The surface this antibody Fv covered was a patchwork: an exposed stretch of backbone rich in small residues, an acidic loop, a cluster of aromatic side chains and one face of a helix. The target was an unannotated protein from Rhodoluna, possibly just one domain of it. All structures and binding effects here came from computation, with nothing measured at the bench.

Target sequence: MPEPFRISHVVKAPIGVVWNAWTREEELLQWWGPAGLEMSYCAADVKPGGKFHYLMTNEPDANETFEMWGAFDYLEVEPQQRIVFVNYFSDENGGKTRHSMNPDWPLEVKSILTFVEDGDQTLLHLEGAPINAAPHEEELYFQNLESMRIGFGGTFAQLDEHLANALEN

Starting Fv: VH: EVQLVQSGAEVKKPGASVKVSCKASGYDFTSHRMHWVRQAPGQGLEWIGGIKLRLKRVVYRRKFQGRVTMTADTSTSTVYMELSSLRSEDTAVYYCARLPPIDSSGVWGQGTLVTVSS VL: DVQVTQSPSSLSASVGDRVTITCRSSQSLSYVFLPDRLSWYLHKPGKAPQLLIYEASKRASGVPDRFSGSGSGTDFTLTISSLQPEDFATYYCMQYYENIYTFGQGTKVEIK

Numbering is sequential along each chain rather than by an antibody scheme. Binder residues are marked heavy or light, and all others belong to the target. Each design was made from the best one so far, the working design, and compared with it.

Light V32→Y with light N99→H came out far behind in the prediction. Light V32, in CDR-L1, had rested against W105 and N144, with backbone hydrogen bonds to N102 and S147, while light N99 in CDR-L3 had hydrogen-bonded to E161. The mutant could not be placed reliably. Tyrosine may have been too bulky for the valine's space, but either mutation could have been responsible.

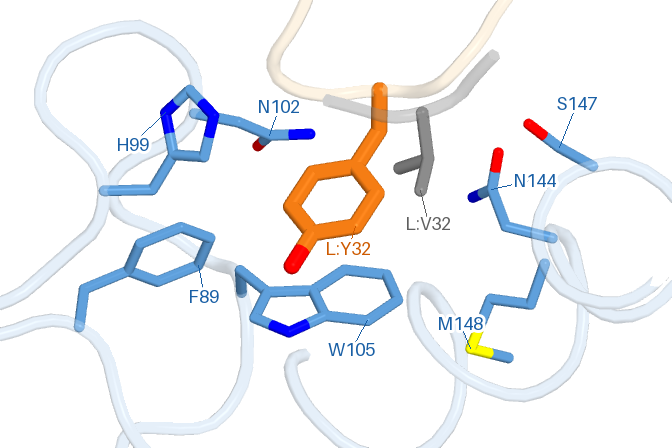
Light V32→Y near target W105, N144 and S147, with the old side chain gray, the new one orange and target residues blue. Throughout, dashed lines are the polar contacts of just the one model drawn; some don't hold up in repeat predictions, and the text doesn't count them.

Heavy V58→K with light V32→I gave a predicted gain. Light I32 kept the valine's contacts and also packed against N102, a plausible benefit of one extra carbon. In CDR-H2, heavy K58 made a backbone hydrogen bond to N165, which the valine had only grazed. Their contributions could not be separated, and both entered the working design.

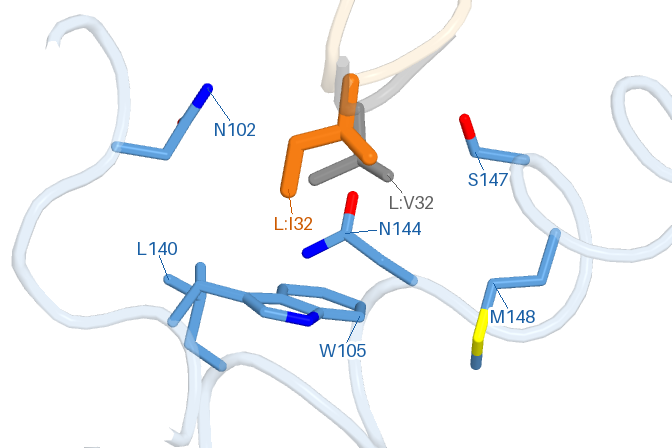
Light V32→I among target N102, W105, N144 and S147.

With light I32→V and light F33→Y, the modelled interface deteriorated sharply. Light F33 had nestled against F89, H99 and W105, and no dependable binding arrangement emerged for the mutant. Since the starting design had accommodated light V32, suspicion fell on the tyrosine, whose hydroxyl may have been costly to bury among those rings.

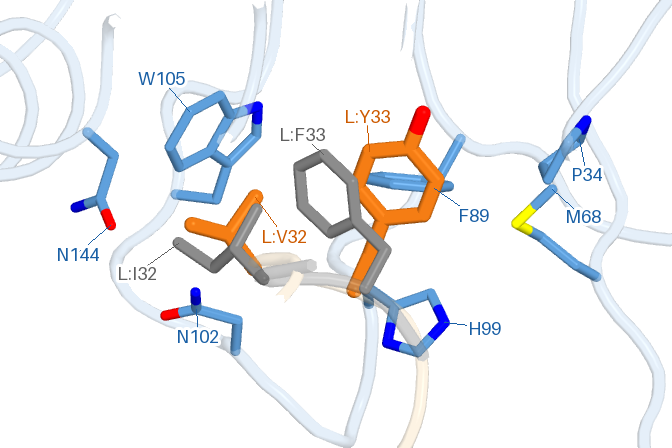
Light F33→Y and I32→V beside target F89, H99, N102 and W105.

Three CDR-H3 mutations, heavy P101→T, D103→G and S104→W, produced a large predicted gain. Heavy S104 had lacked a steady partner, whereas tryptophan lay against N63 and formed backbone hydrogen bonds with it. Heavy T101 stayed on G36, and heavy G103, like the aspartate, made little contact. Removing a negative charge beside the acidic loop may have helped, as may a freer backbone. Heavy S31 and H32 also gained contacts with P60, and heavy R33 a salt bridge to E59. All three mutations were carried forward.

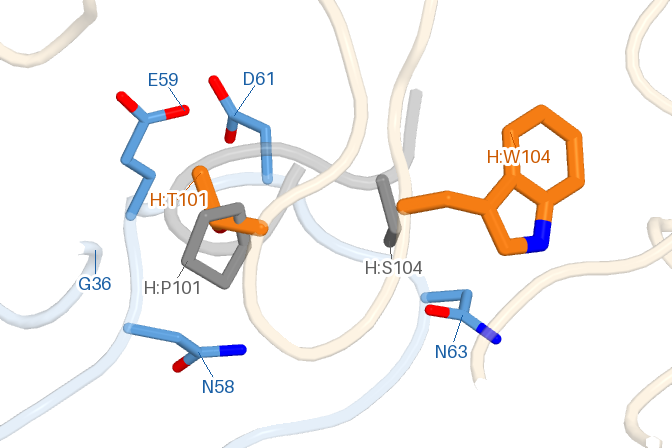
Heavy S104→W and P101→T with target G36, E59 and N63.

Heavy K52→L, heavy W104→S and light I100→L left the prediction about level. Heavy L52 replaced a salt bridge to E38 with simple packing, and heavy S104 traded N63 for A62 and a hydrogen bond to E59. Light position 100 had no lasting contact either way. Apparently the tryptophan was replaceable in this setting. As with every tie, the working design stayed as it was.

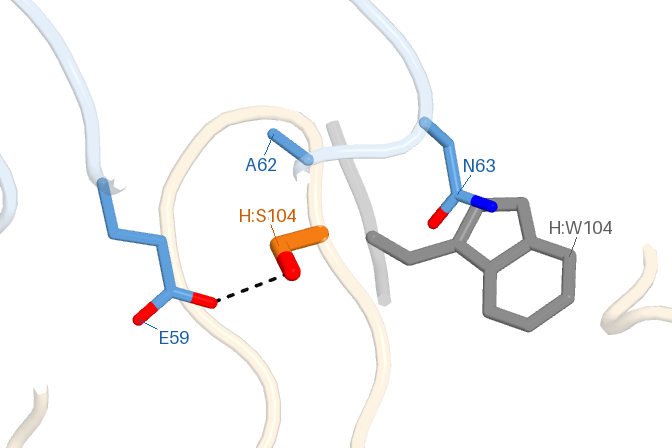
Heavy W104→S next to target E59, A62 and N63.

Combining heavy R98→Q, heavy G103→K and light Y97→H brought neither a predicted gain nor a loss. Heavy K103 reached F66 and formed a salt bridge with E64. However, light H97 gave up the tyrosine's contact with I150, heavy Q98 lost a marginal approach to P60 and D61, and heavy R33 lost its bridge to E38. These changes may have cancelled out.

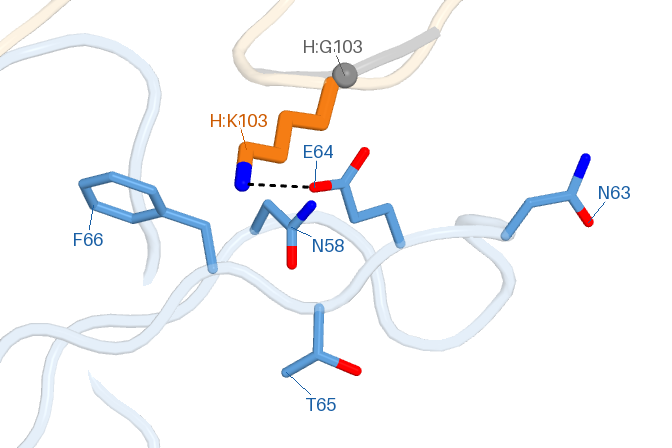
Heavy G103→K alongside target E64 and F66.

The modelled interface held steady under light S28→T and light R37→L. Light R37 had hydrogen-bonded to the backbone of A35, which a leucine side chain cannot do. Meanwhile light T28 settled more closely onto I150 and light Y96 picked up A35, so added packing perhaps covered the missing bond.

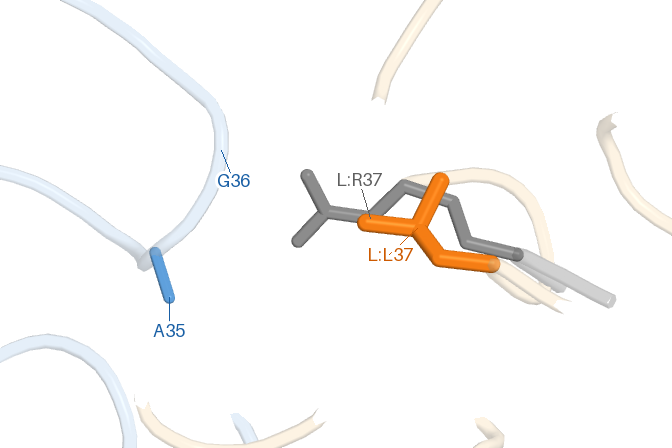
Light R37→L facing target A35 and G36.

Heavy K52→F with light Y54→F came out about even in the prediction. Heavy F52 leaned on E38 in place of the salt bridge, and removing the hydroxyl from light Y54, a framework residue, removed a hydrogen bond to N63. Neither polar contact appeared essential.

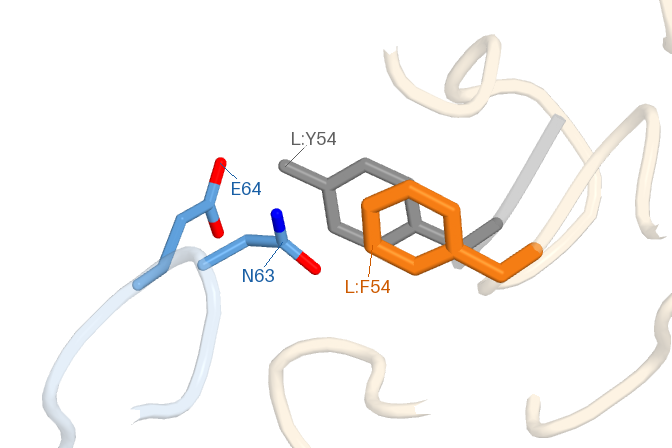
Light Y54→F near target N63 and E64.

A predicted loss followed heavy I102→N and light S28→E. Heavy I102 had packed against L37, N58 and F66, with a backbone hydrogen bond to N58; asparagine retained only L37. Light E28 made closer contact with I150 than serine had, while hydrogen bonds to N63 disappeared elsewhere. The likeliest cost was putting a polar amide on a largely hydrophobic patch, although the glutamate could have contributed.

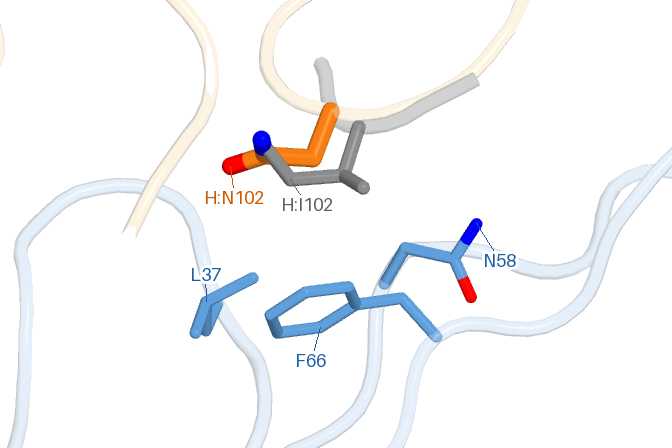
Heavy I102→N with target L37, N58 and F66.

Heavy K52→L, heavy K56→R and light I32→L made little predicted difference. Light L32 preserved the backbone hydrogen bonds and the packing on N102 and W105, but let go of N144. Heavy R56 remained at the fringe near N165. Heavy L52 again exchanged a salt bridge for packing, and heavy R33 lost its bridges to E38 and E59, suggesting that these charge pairs added little.

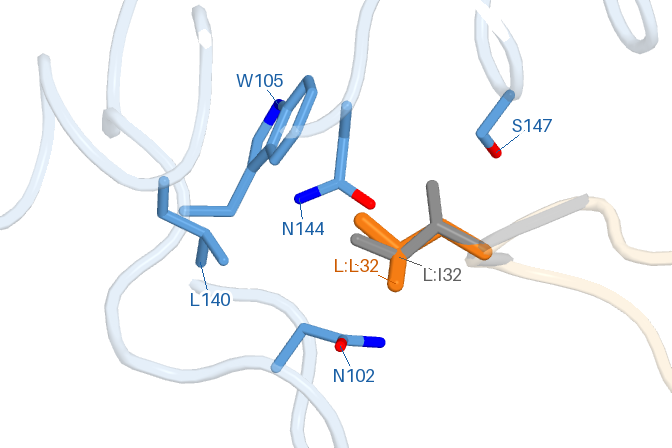
Light I32→L among target N102, W105 and N144.

The design with heavy R33→N and light S30→I also tied in the prediction. In CDR-H1, heavy N33 gave up the arginine's salt bridges but kept the backbone hydrogen bond to E59 and packed against that residue. Light I30 only skimmed S147 and I150, as serine had. Heavy K52 switched from E38 to Q158 and E161, possibly compensating.

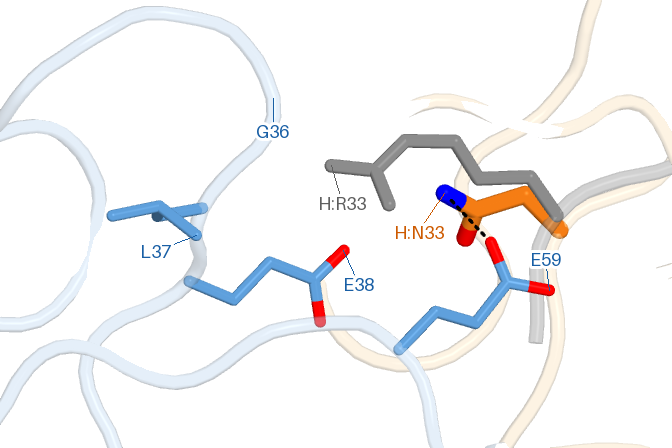
Heavy R33→N beside target G36, E38 and E59.

Heavy K56→R and heavy R57→F left the modelled interface about as good as before. Heavy R57 had hydrogen-bonded to the Q30 backbone and stretched along E161, H162 and N165, of which phenylalanine kept only E161. Heavy R56 still hardly reached N165. The contacts did not explain why those losses were tolerated.

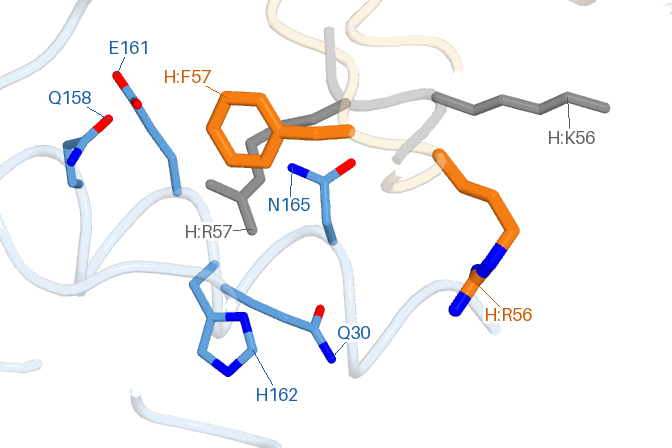
Heavy R57→F and K56→R near target Q30, E161 and N165.

With heavy K52→Y and heavy T101→N, the modelled interface improved. In place of the lysine's salt bridge, heavy Y52 both packed against E38 and hydrogen-bonded to it. Leucine and phenylalanine had offered only packing, in designs that tied, so the hydroxyl may have mattered. Heavy N101 stayed on G36, however, while light Y96 gained contacts with A35 and G36, so an adjustment of the neighbouring loops was also plausible. Both mutations joined the working design.

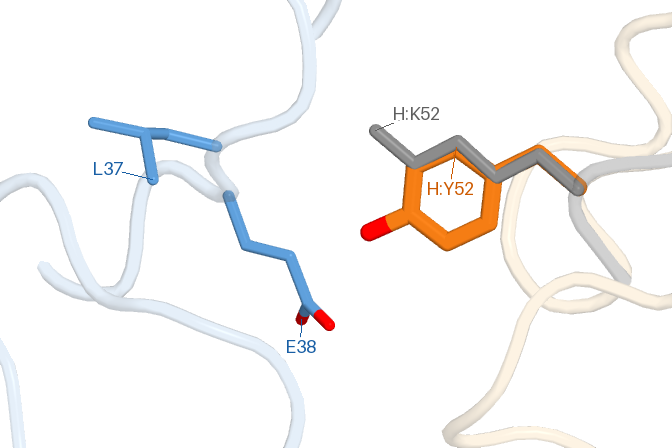
Heavy K52→Y next to target L37 and E38.

In CDR-L3, light Y96→E and light Y97→V yielded no clear predicted change. Light E96 lost the ring's packing on A35 and G36 and its hydrogen bond to the G36 backbone, while light V97 lost only a glancing contact with I150. New contacts, including light N99 on A35 and a salt bridge from heavy R57 to E161, may have made up the difference.

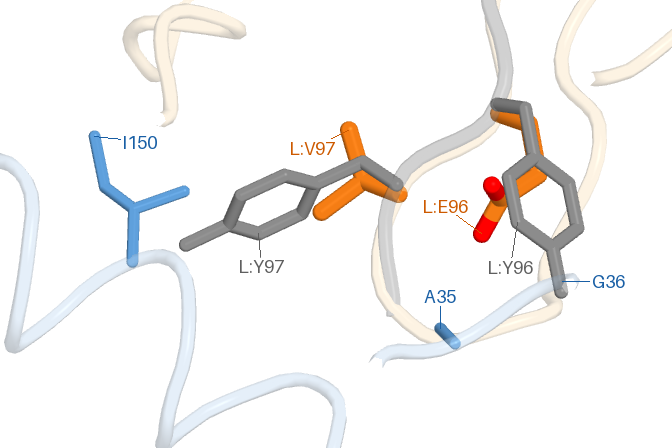
Light Y96→E and Y97→V with target A35, G36 and I150.

Heavy S31→A, heavy G103→R and light F33→Y came out far behind in the prediction. Heavy A31 stayed on P60, and heavy R103 engaged E64 and F66 much as the tolerated lysine had. Light Y33 kept F89 and H99 but left N102 and W105 for M68, and heavy Y52 lost E38. This second large setback involving light Y33 suggested that the aromatic cluster disfavored the hydroxyl, though that mutation was never tested alone.

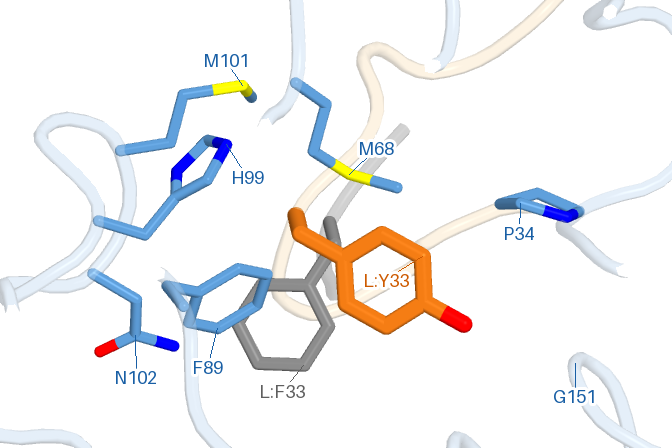
Light F33→Y among target M68, F89, H99 and N102.

Light R37→Y, Y96→E and E98→A caused a large predicted loss. The binder shifted on the target: light positions 37 and 96 abandoned their hydrogen bonds to the A35 and G36 backbone and ended up near M101, and light position 98 moved from G153 to P60 and F66. Heavy-chain contacts with E38 and E59 were lost too. Each of those backbone bonds had been dispensable in an earlier design, so removing both may have unseated the binder.

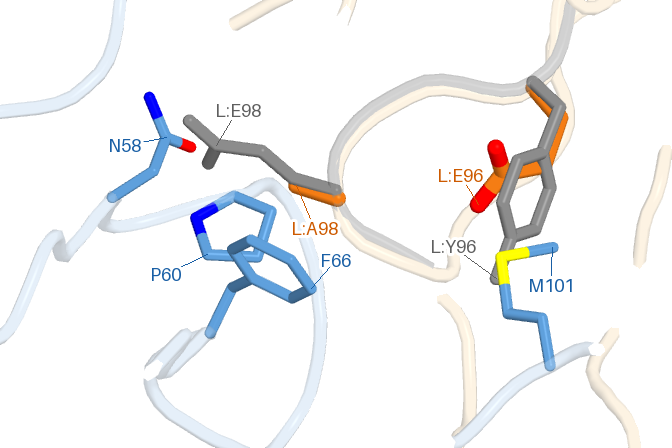
Light E98→A and Y96→E near target P60, F66 and M101, with the old binder laid onto the new pose.

Under light E55→L and light N99→Y, the modelled interface deteriorated greatly. In CDR-L2, leucine removed a like-charge encounter with E64, while light Y99 kept a hydrogen bond to E161 and added packing on A157 and Q158. Those local changes looked favorable, but heavy Y52 lost E38 and heavy L55 lost Q30. The larger ring against the helix may have levered CDR-H2 away.

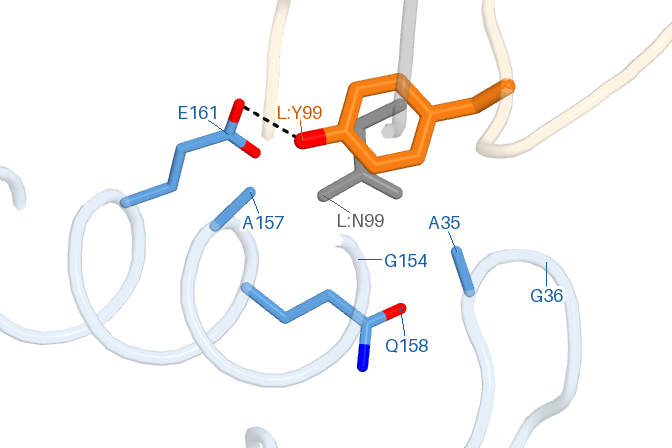
Light N99→Y against target A157, Q158 and E161.

The best design overall carried heavy K52→Y, V58→K, P101→N, D103→G and S104→W, together with light V32→I. It came out far ahead of the start in the prediction, with a confidently modelled interface.

Its sequence: VH: EVQLVQSGAEVKKPGASVKVSCKASGYDFTSHRMHWVRQAPGQGLEWIGGIYLRLKRKVYRRKFQGRVTMTADTSTSTVYMELSSLRSEDTAVYYCARLPNIGWSGVWGQGTLVTVSS VL: DVQVTQSPSSLSASVGDRVTITCRSSQSLSYIFLPDRLSWYLHKPGKAPQLLIYEASKRASGVPDRFSGSGSGTDFTLTISSLQPEDFATYYCMQYYENIYTFGQGTKVEIK

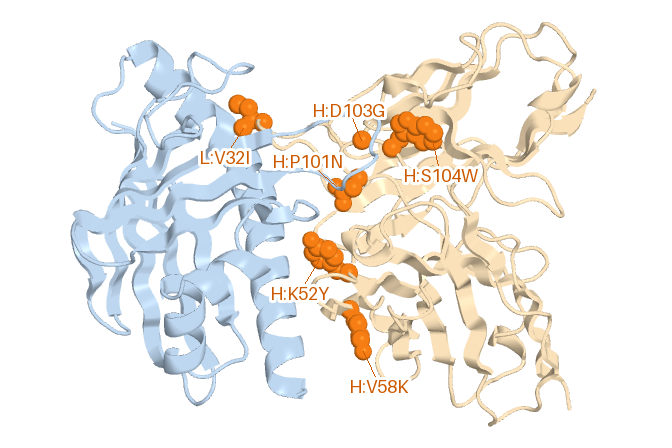
The whole final complex, with the target pale blue, the binder pale orange and side chains that differ from the start as orange spheres.

For this target, the predictions favored closely fitting hydrophobic side chains at two sites. Around F89, H99, N102 and W105, that meant phenylalanine at light 33 and isoleucine or leucine at light 32. On L37 and F66, it meant isoleucine at heavy 102. They also favored keeping at least one hydrogen-bond donor, light R37 or light Y96, on the A35–G36 backbone. Heavy Y52 against E38 was preferred in combination with heavy N101, as was a CDR-H3 with no negative charge at heavy 103, where glycine and lysine both served. Heavy W104 and the salt bridges from heavy R33 appeared replaceable.

The predictions argued against tyrosine at light 32 or 33, a polar residue at heavy 102, and a ring in place of light N99, whose small amide suited E161. Each of these preferences was inferred from mutations made in groups. Extra contacts at one position were no assurance of a predicted gain, particularly when another loop lost its hold.